# Side-chain changes in a nanobody against a Deinococcus aminopeptidase

The target is an aminopeptidase from Deinococcus.

Target sequence: MSKVLASTQLPDGTTLSFDAGFDPPLNIHFLDVYREGQEDPVFESLFHHPGGRFAYSIADLTADVTRLAGRPLPELTAAIIALGPVPNEVRDLGRL

Starting nanobody, numbered sequentially along the chain: EVQLVESGGGLVQPGRSLTLSCAASGFTVITTELGWYRQAPGKQRELVAAIRRENIVYADSVKGRFTISRDNAKNSIYLQMNSLRPEDTALYYCAAYLRLAPDGYYWGQGTQVTVSS

Predicted complex (target, then binder):
């Protein structure tokens, strides 16, 4: 599994952290979003798509990022698309 | 360290039931995303069911037949498989998503389920 890490600050001062990427063995994109200081994620694409969906696309991911961050994060989605064939790659984009 | 040990696989006739177990160590199961995955020969690995706290998801192909459960005292998850079909034949894996792990997932060794008509 390869993933991209990023964070952004919301207008209220809250920091969200994004763990996102593609898992070739499962053939799915994923998105987990954490609020700073919380152990549990505030969003998990695995559980938060209705009907137990397993075909979480880059378009679905982009929409959820935009909704949760309150704006698009094009650097994040571009990095996910650019993930190469190297397994278990982690790219940290830092604060966006 | 982190360990996942599956058990309970076997050869069963269509229409019968089987229970898979996954014993976890090195982390607490209640707060961790844990799931059952399966891979048939020549096919991609697919999610069967996953659980974290009160959230549960099932693959459409197993809804109403399979039930995932968790026993916090035994630090284990289970998969009750009812009304088994030949297409359920696969190697079944227990897996945990651990955010701090470099590759995100730890996998068990797998347990074979064979449904033979």

All structures and outcomes here are computed predictions, not measurements, and real binding may differ.

## Mutant 1

Q: The nanobody changes R to V at position 52 and Y to R at position 105. Its R52 forms salt bridges with target D40 and E44 and touches P41 and F47, while its Y105 rests on target M1. What happens?

A: Predicted affinity falls, so the starting design remains the parent sequence. The mutant cannot be placed reliably on the target. Lost salt bridges are a plausible cause, but either change could be responsible.

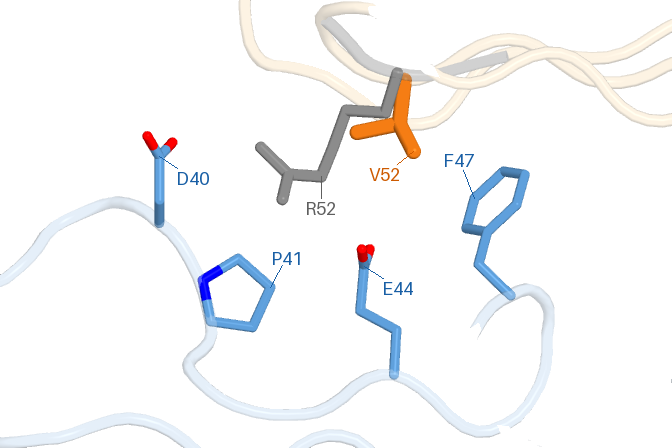
R to V at position 52 beside target D40, P41, E44 and F47, with the old side chain gray, the new one orange and target residues blue. Here and below, any dashes link polar atoms that lie close in one sampled model; only those that persist from model to model count as bonds in the text.

## Mutant 2

Q: Binder N55 touches target F47. Binder R99 pairs with target D19, lies against Y34 and hydrogen-bonds to the K3 backbone. What follows from N to D at position 55 and R to Y at position 99?

A: The pair is predicted to weaken binding and is dropped. No dependable complex emerges. Both changes make the binder more negative, which may suit this acidic site poorly.

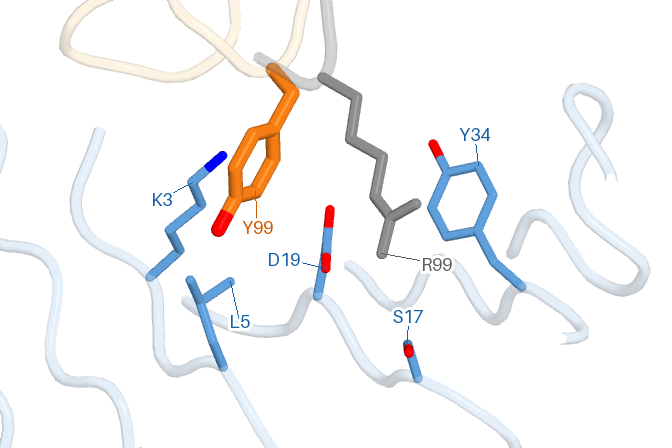
R to Y at position 99, overlaid on the parent pose, with target K3, D19 and Y34.

## Mutant 3

Q: Binder E33, in CDR1, touches target L46 and F47 close to the acidic E44, and binder Y105 contacts target M1. How do E to R at position 33 and Y to H at position 105 fare?

A: Predicted affinity rises sharply, and this becomes the parent sequence. R33 forms salt bridges with target D32 and E44 and still touches F47. H105 only grazes M1, while binder Y97 gains a hydrogen bond to target K3. Turning repulsion into attraction probably explains the gain, though the changes are not tested separately.

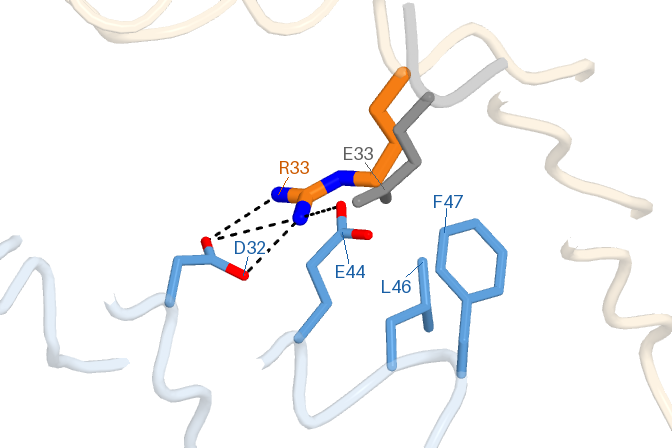
E to R at position 33 with target D32, E44, L46 and F47.

## Mutant 4

Q: In CDR2, A50 and R52 both touch target F47, and R52 also pairs with D40 and E44. What do A to F at position 50 and R to Y at position 52 do?

A: The mutant is far inferior by the score and is discarded. Its placement is uncertain, but two new rings may crowd F47, and tyrosine cannot form salt bridges.

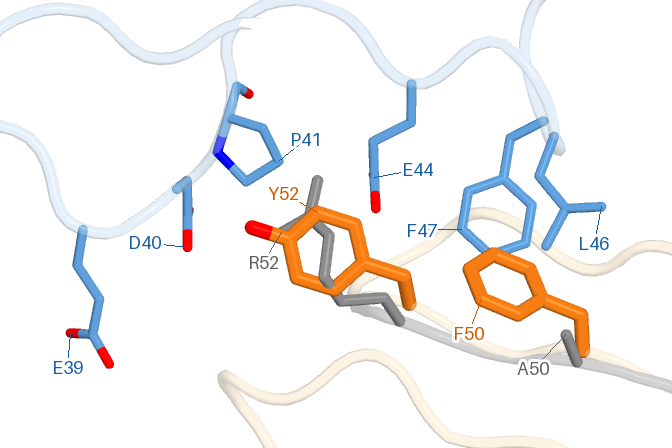
A to F at position 50 and R to Y at position 52, overlaid on the parent pose, with target D40, E44 and F47.

## Mutant 5

Q: Binder N55 and A59 lie against target F47 and F54, respectively. What comes of N to H at position 55 and A to S at position 59?

A: Predicted affinity is about level, and the parent sequence stays. H55 keeps the F47 contact, while S59 has no lasting partner, suggesting that touching F54 adds little.

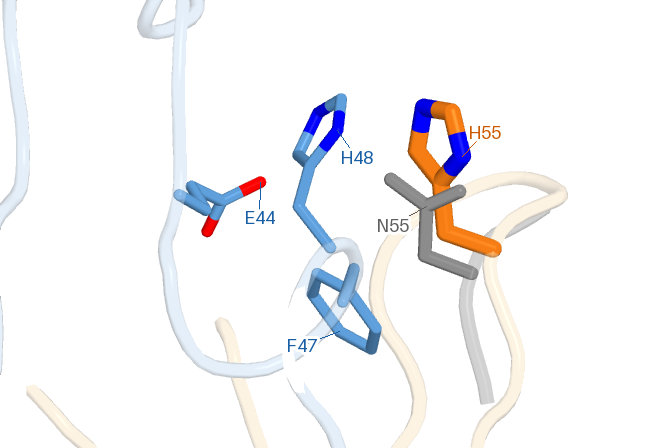
N to H at position 55 with target E44, F47 and H48.

## Mutant 6

Q: Binder R52 pairs with target D40 and E44, and binder R53 with D40. How do R to N at position 52 and R to K at position 53 compare?

A: They are predicted to weaken binding and are not kept. K53 preserves its salt bridge, and binder Q44 now touches target N27. N52 still meets F47 but offers E44 only a hydrogen bond, so the missing charge is the likelier cost.

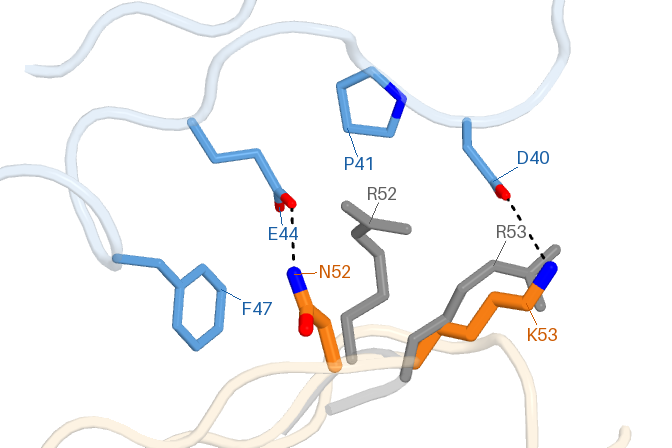
R to N at position 52 and R to K at position 53 with target D40, P41, E44 and F47.

## Mutant 7

Q: Binder R52 spans target D40 and E44, while binder H105 brushes target M1. What is the effect of R to L at position 52 and H to D at position 105?

A: Predicted affinity falls steeply, leaving the parent sequence in place. There is no trustworthy structure to inspect. Leucine cannot pair with acids, and the added aspartate may compound that loss.

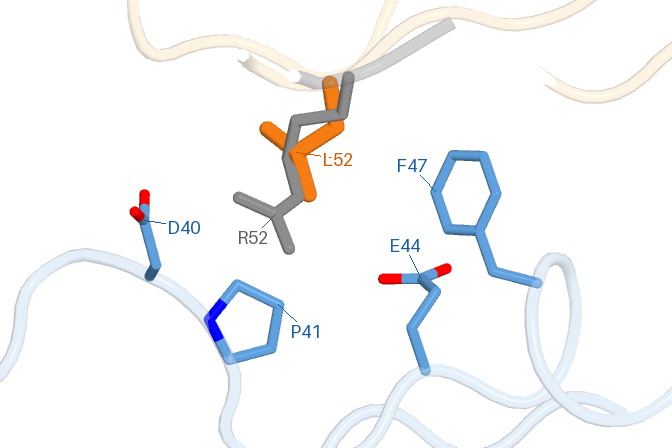
R to L at position 52 with target D40, P41, E44 and F47.

## Mutant 8

Q: Binder R33 pairs with target D32 and E44 and, like binder N55, touches F47. What happens with R to H at position 33 and N to L at position 55?

A: Inferior by the score, this mutant is set aside. Both new residues touch F47, and binder Q44 reaches target P24 and N27, but position 33 loses its salt bridges and binder Y97 its bond to K3. Histidine is probably too short and too weakly charged to replace arginine.

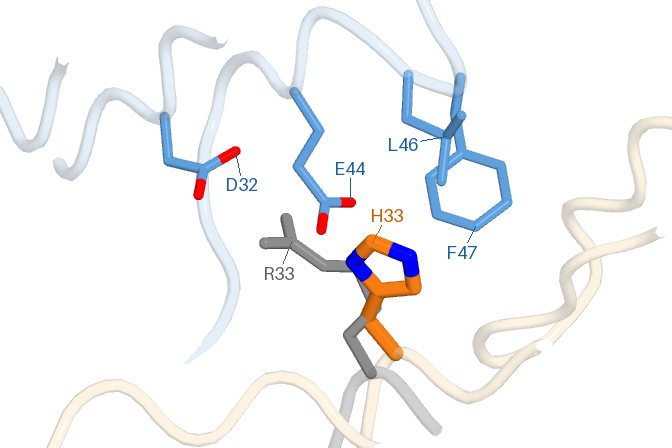
R to H at position 33 with target D32, E44, L46 and F47.

## Mutant 9

Q: Binder R52 engages target D40 and E44, and binder Y97 contacts target M1 and K3. How do R to I at position 52 and Y to S at position 97 fare?

A: They are predicted to weaken binding greatly, and neither is retained. The binding arrangement is unresolved, though losing both a charge and an aromatic ring could loosen two parts of the interface.

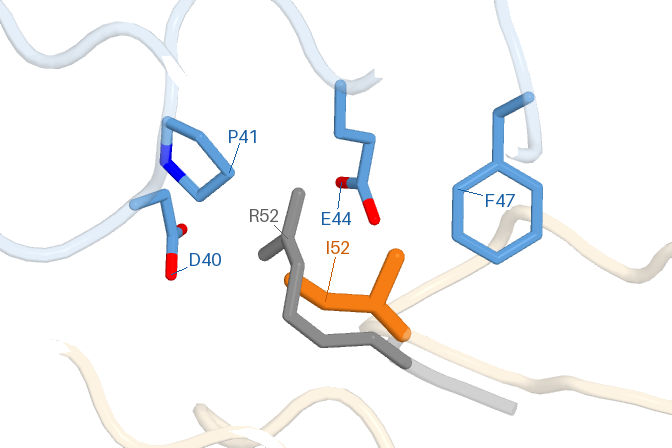
R to I at position 52 with target D40, P41, E44 and F47.

## Mutant 10

Q: Binder T31 skims target E39 and D40, while binder V57 sits against the target's L46, F47 and R53. What do T to R at position 31 and V to W at position 57 bring?

A: The mutant roughly ties by the score and is not adopted. R31 forms a salt bridge with E39, and W57 covers target L26, L46 and F47. Losses elsewhere, including binder R99's hydrogen bond to target K3, may offset these additions.

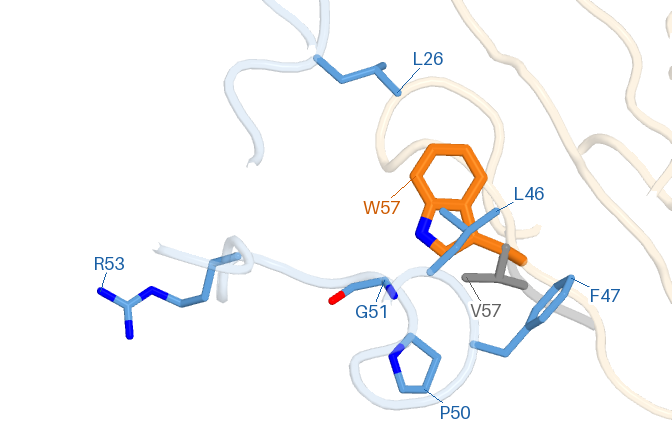
V to W at position 57 with target L26, L46, F47 and R53.

## Mutant 11

Q: Binder T31 scarcely reaches target E39 and D40, and binder H105 scarcely reaches M1. What follows from T to S at position 31 and H to Y at position 105?

A: Predicted affinity hardly moves, so the parent sequence stands. S31 hydrogen-bonds to E39, and Y105 to target D23 while lying against M1 and P25. These bonds may do little more than replace bonds to water.

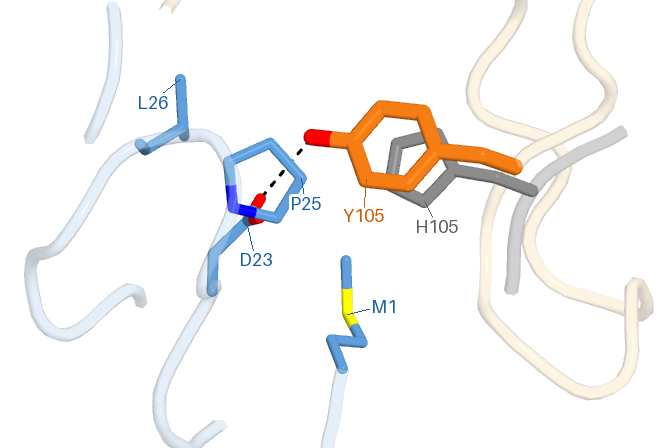
H to Y at position 105 with target M1, D23, P25 and L26.

## Mutant 12

Q: Binder R52 contacts target D40, P41, E44 and F47, whereas binder I56 just brushes F47. What about R to G at position 52 and I to E at position 56?

A: Predicted affinity falls, and the changes are dropped. Both new residues only graze F47. The likely cost is the lost salt bridges, consistent with every other replacement of R52.

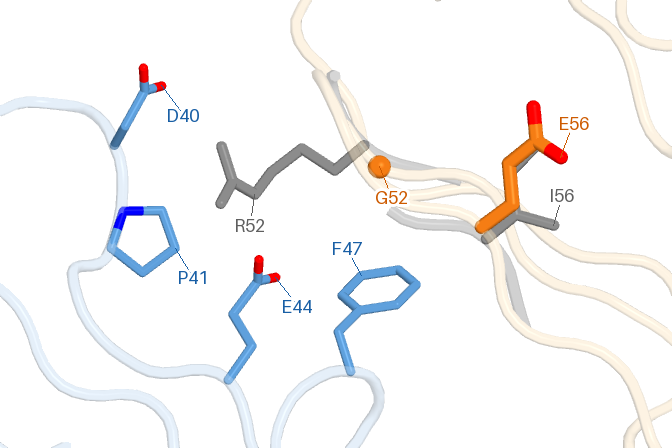
R to G at position 52 and I to E at position 56 with target D40, P41, E44 and F47.

## Mutant 13

Q: Binder N55 meets target F47, and binder R99 holds target K3, D19 and Y34. How do N to D at position 55 and R to S at position 99 perform?

A: The result is inferior by the score and is not kept. D55 still touches F47 but sits near target E44, where repulsion is likely. S99 seems too short to keep arginine's contacts, so both changes may contribute.

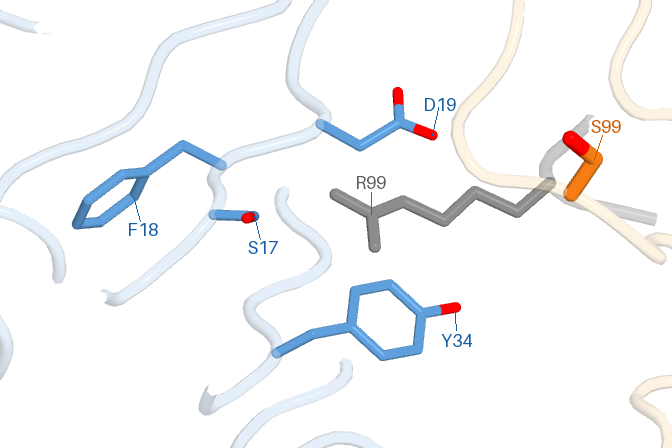
R to S at position 99 with target S17, F18, D19 and Y34.

## Mutant 14

Q: Binder R53 and R99 pair with target D40 and D19, respectively. What results from R to N at position 53 and R to W at position 99?

A: Predicted affinity falls a long way, and the parent sequence holds. Both salt bridges vanish, as do the hydrogen bonds from positions 97 and 99 to target K3. Neutral side chains apparently cannot replace this pair of charges.

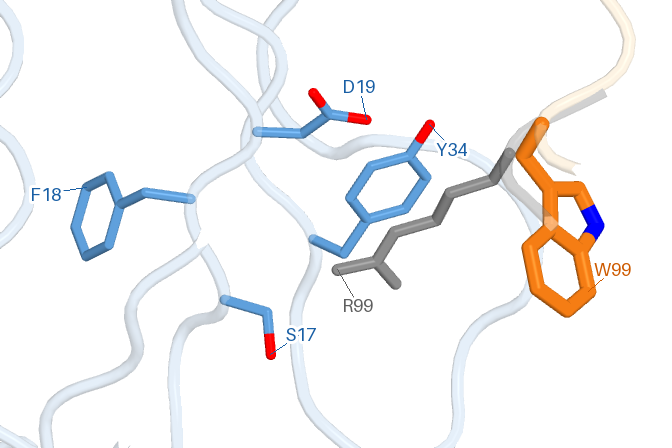
R to W at position 99 with target S17, F18, D19 and Y34.

## Mutant 15

Q: In CDR3, Y97 touches target M1 and hydrogen-bonds to K3, while H105 grazes M1. What do Y to R at position 97 and H to Y at position 105 do?

A: They are predicted to strengthen binding, and both enter the parent sequence. R97 forms salt bridges with target D23 and D32 and touches M1 and F30. Y105 hydrogen-bonds to D23, and binder R33 switches from D32 to D23. Since mutant 11 carries Y105 without a gain, R97 is the likelier driver.

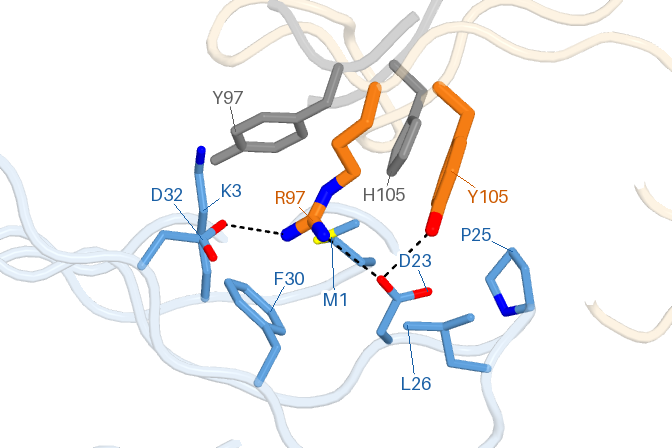
Y to R at position 97 and H to Y at position 105 with target M1, K3, D23, P25, F30 and D32.

## Mutant 16

Q: Binder T31 lightly touches target E39 and D40, and binder R97 spans target D23 and D32 beside F30. What happens with T to I at position 31 and R to K at position 97?

A: Predicted affinity falls, so neither is carried forward. I31 rests on E39. K97 keeps D32 but loses D23 and F30, and binder R99 loses its salt bridge to target D19. Arginine's broad charged group may span two acids better than lysine's tip.

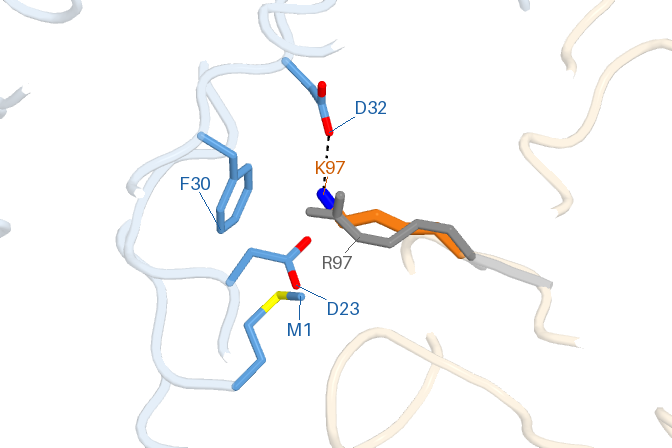
R to K at position 97 with target M1, D23, F30 and D32.

## Mutant 17

Q: Binder L98 has no consistent target partner, and binder G104 skims target M1. How do L to F at position 98 and G to N at position 104 fare?

A: Superior by the score, this mutant becomes the parent sequence. N104 lies against M1, which binder R97 releases, and hydrogen-bonds to target K3. Binder D103 gains a hydrogen bond to the M1 backbone. These bonds plausibly help; contacts reveal no role for F98, though one is possible.

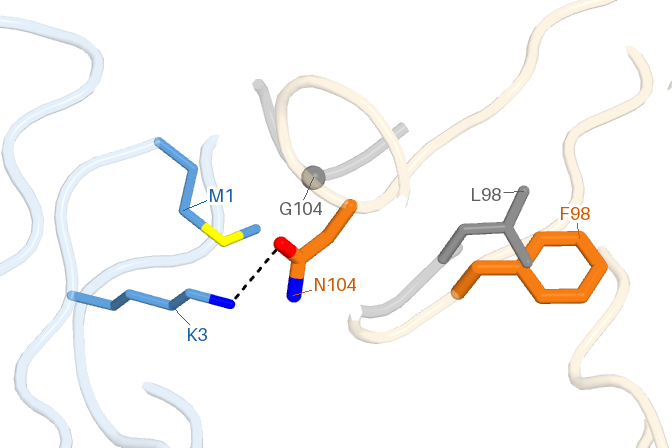
L to F at position 98 and G to N at position 104 with target M1 and K3.

## Mutant 18

Q: Binder D103 bonds to the target's M1 backbone, and binder Y105 contacts target M1, D23 and P25. What comes of D to I at position 103 and Y to L at position 105?

A: The pair is predicted to weaken binding and is rejected. I103 only brushes target K3, and L105 loses steady contact. The nanobody shifts, its R33 and R97 leaving target D23 and gaining D32 and D19, respectively. The lost hydrogen bonds may help position CDR3.

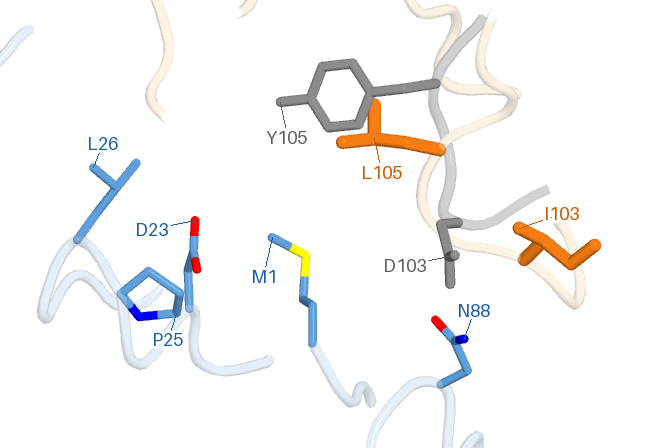
D to I at position 103 and Y to L at position 105 with target M1, D23, P25 and N88.

## What the predictions favor

The best design is mutant 17, far superior to the start by the score: EVQLVESGGGLVQPGRSLTLSCAASGFTVITTRLGWYRQAPGKQRELVAAIRRENIVYADSVKGRFTISRDNAKNSIYLQMNSLRPEDTALYYCAARFRLAPDNYYWGQGTQVTVSS

It differs from the start at R33, R97, F98 and N104, and its interface is modelled with confidence.

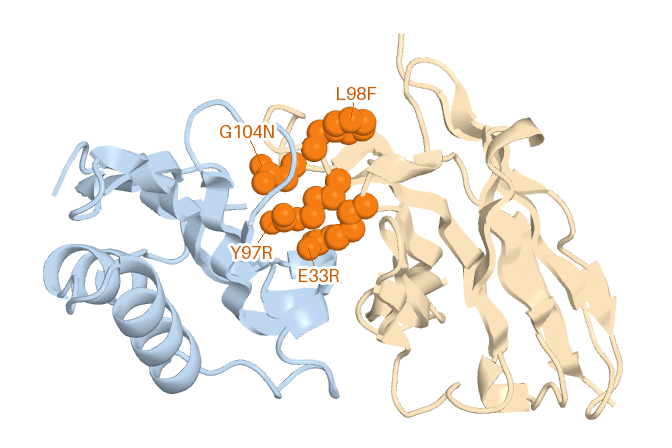
The whole final complex, with the target pale blue, the binder pale orange and side chains that differ from the start as orange spheres.

The predictions favor arginines facing the target's acids: binder R33 with D23 and E44, R52 with D40 and E44, R53 with D40, R97 with D23 and D32, and R99 with D19. Binder A50, N55 and V57 supply compact side chains around target F47, although 55 and 57 appear to tolerate larger ones. Hydrogen-bonding residues suit binder positions 103 to 105, opposite target M1, K3 and D23.

Because changes come in pairs, individual roles remain inferences. Extra contacts from binder position 31 bring no clear predicted gain. The predictions argue against placing acids near target E44, replacing the central arginines with neutral or shorter residues, and putting aliphatic side chains at binder positions 103 and 105 together.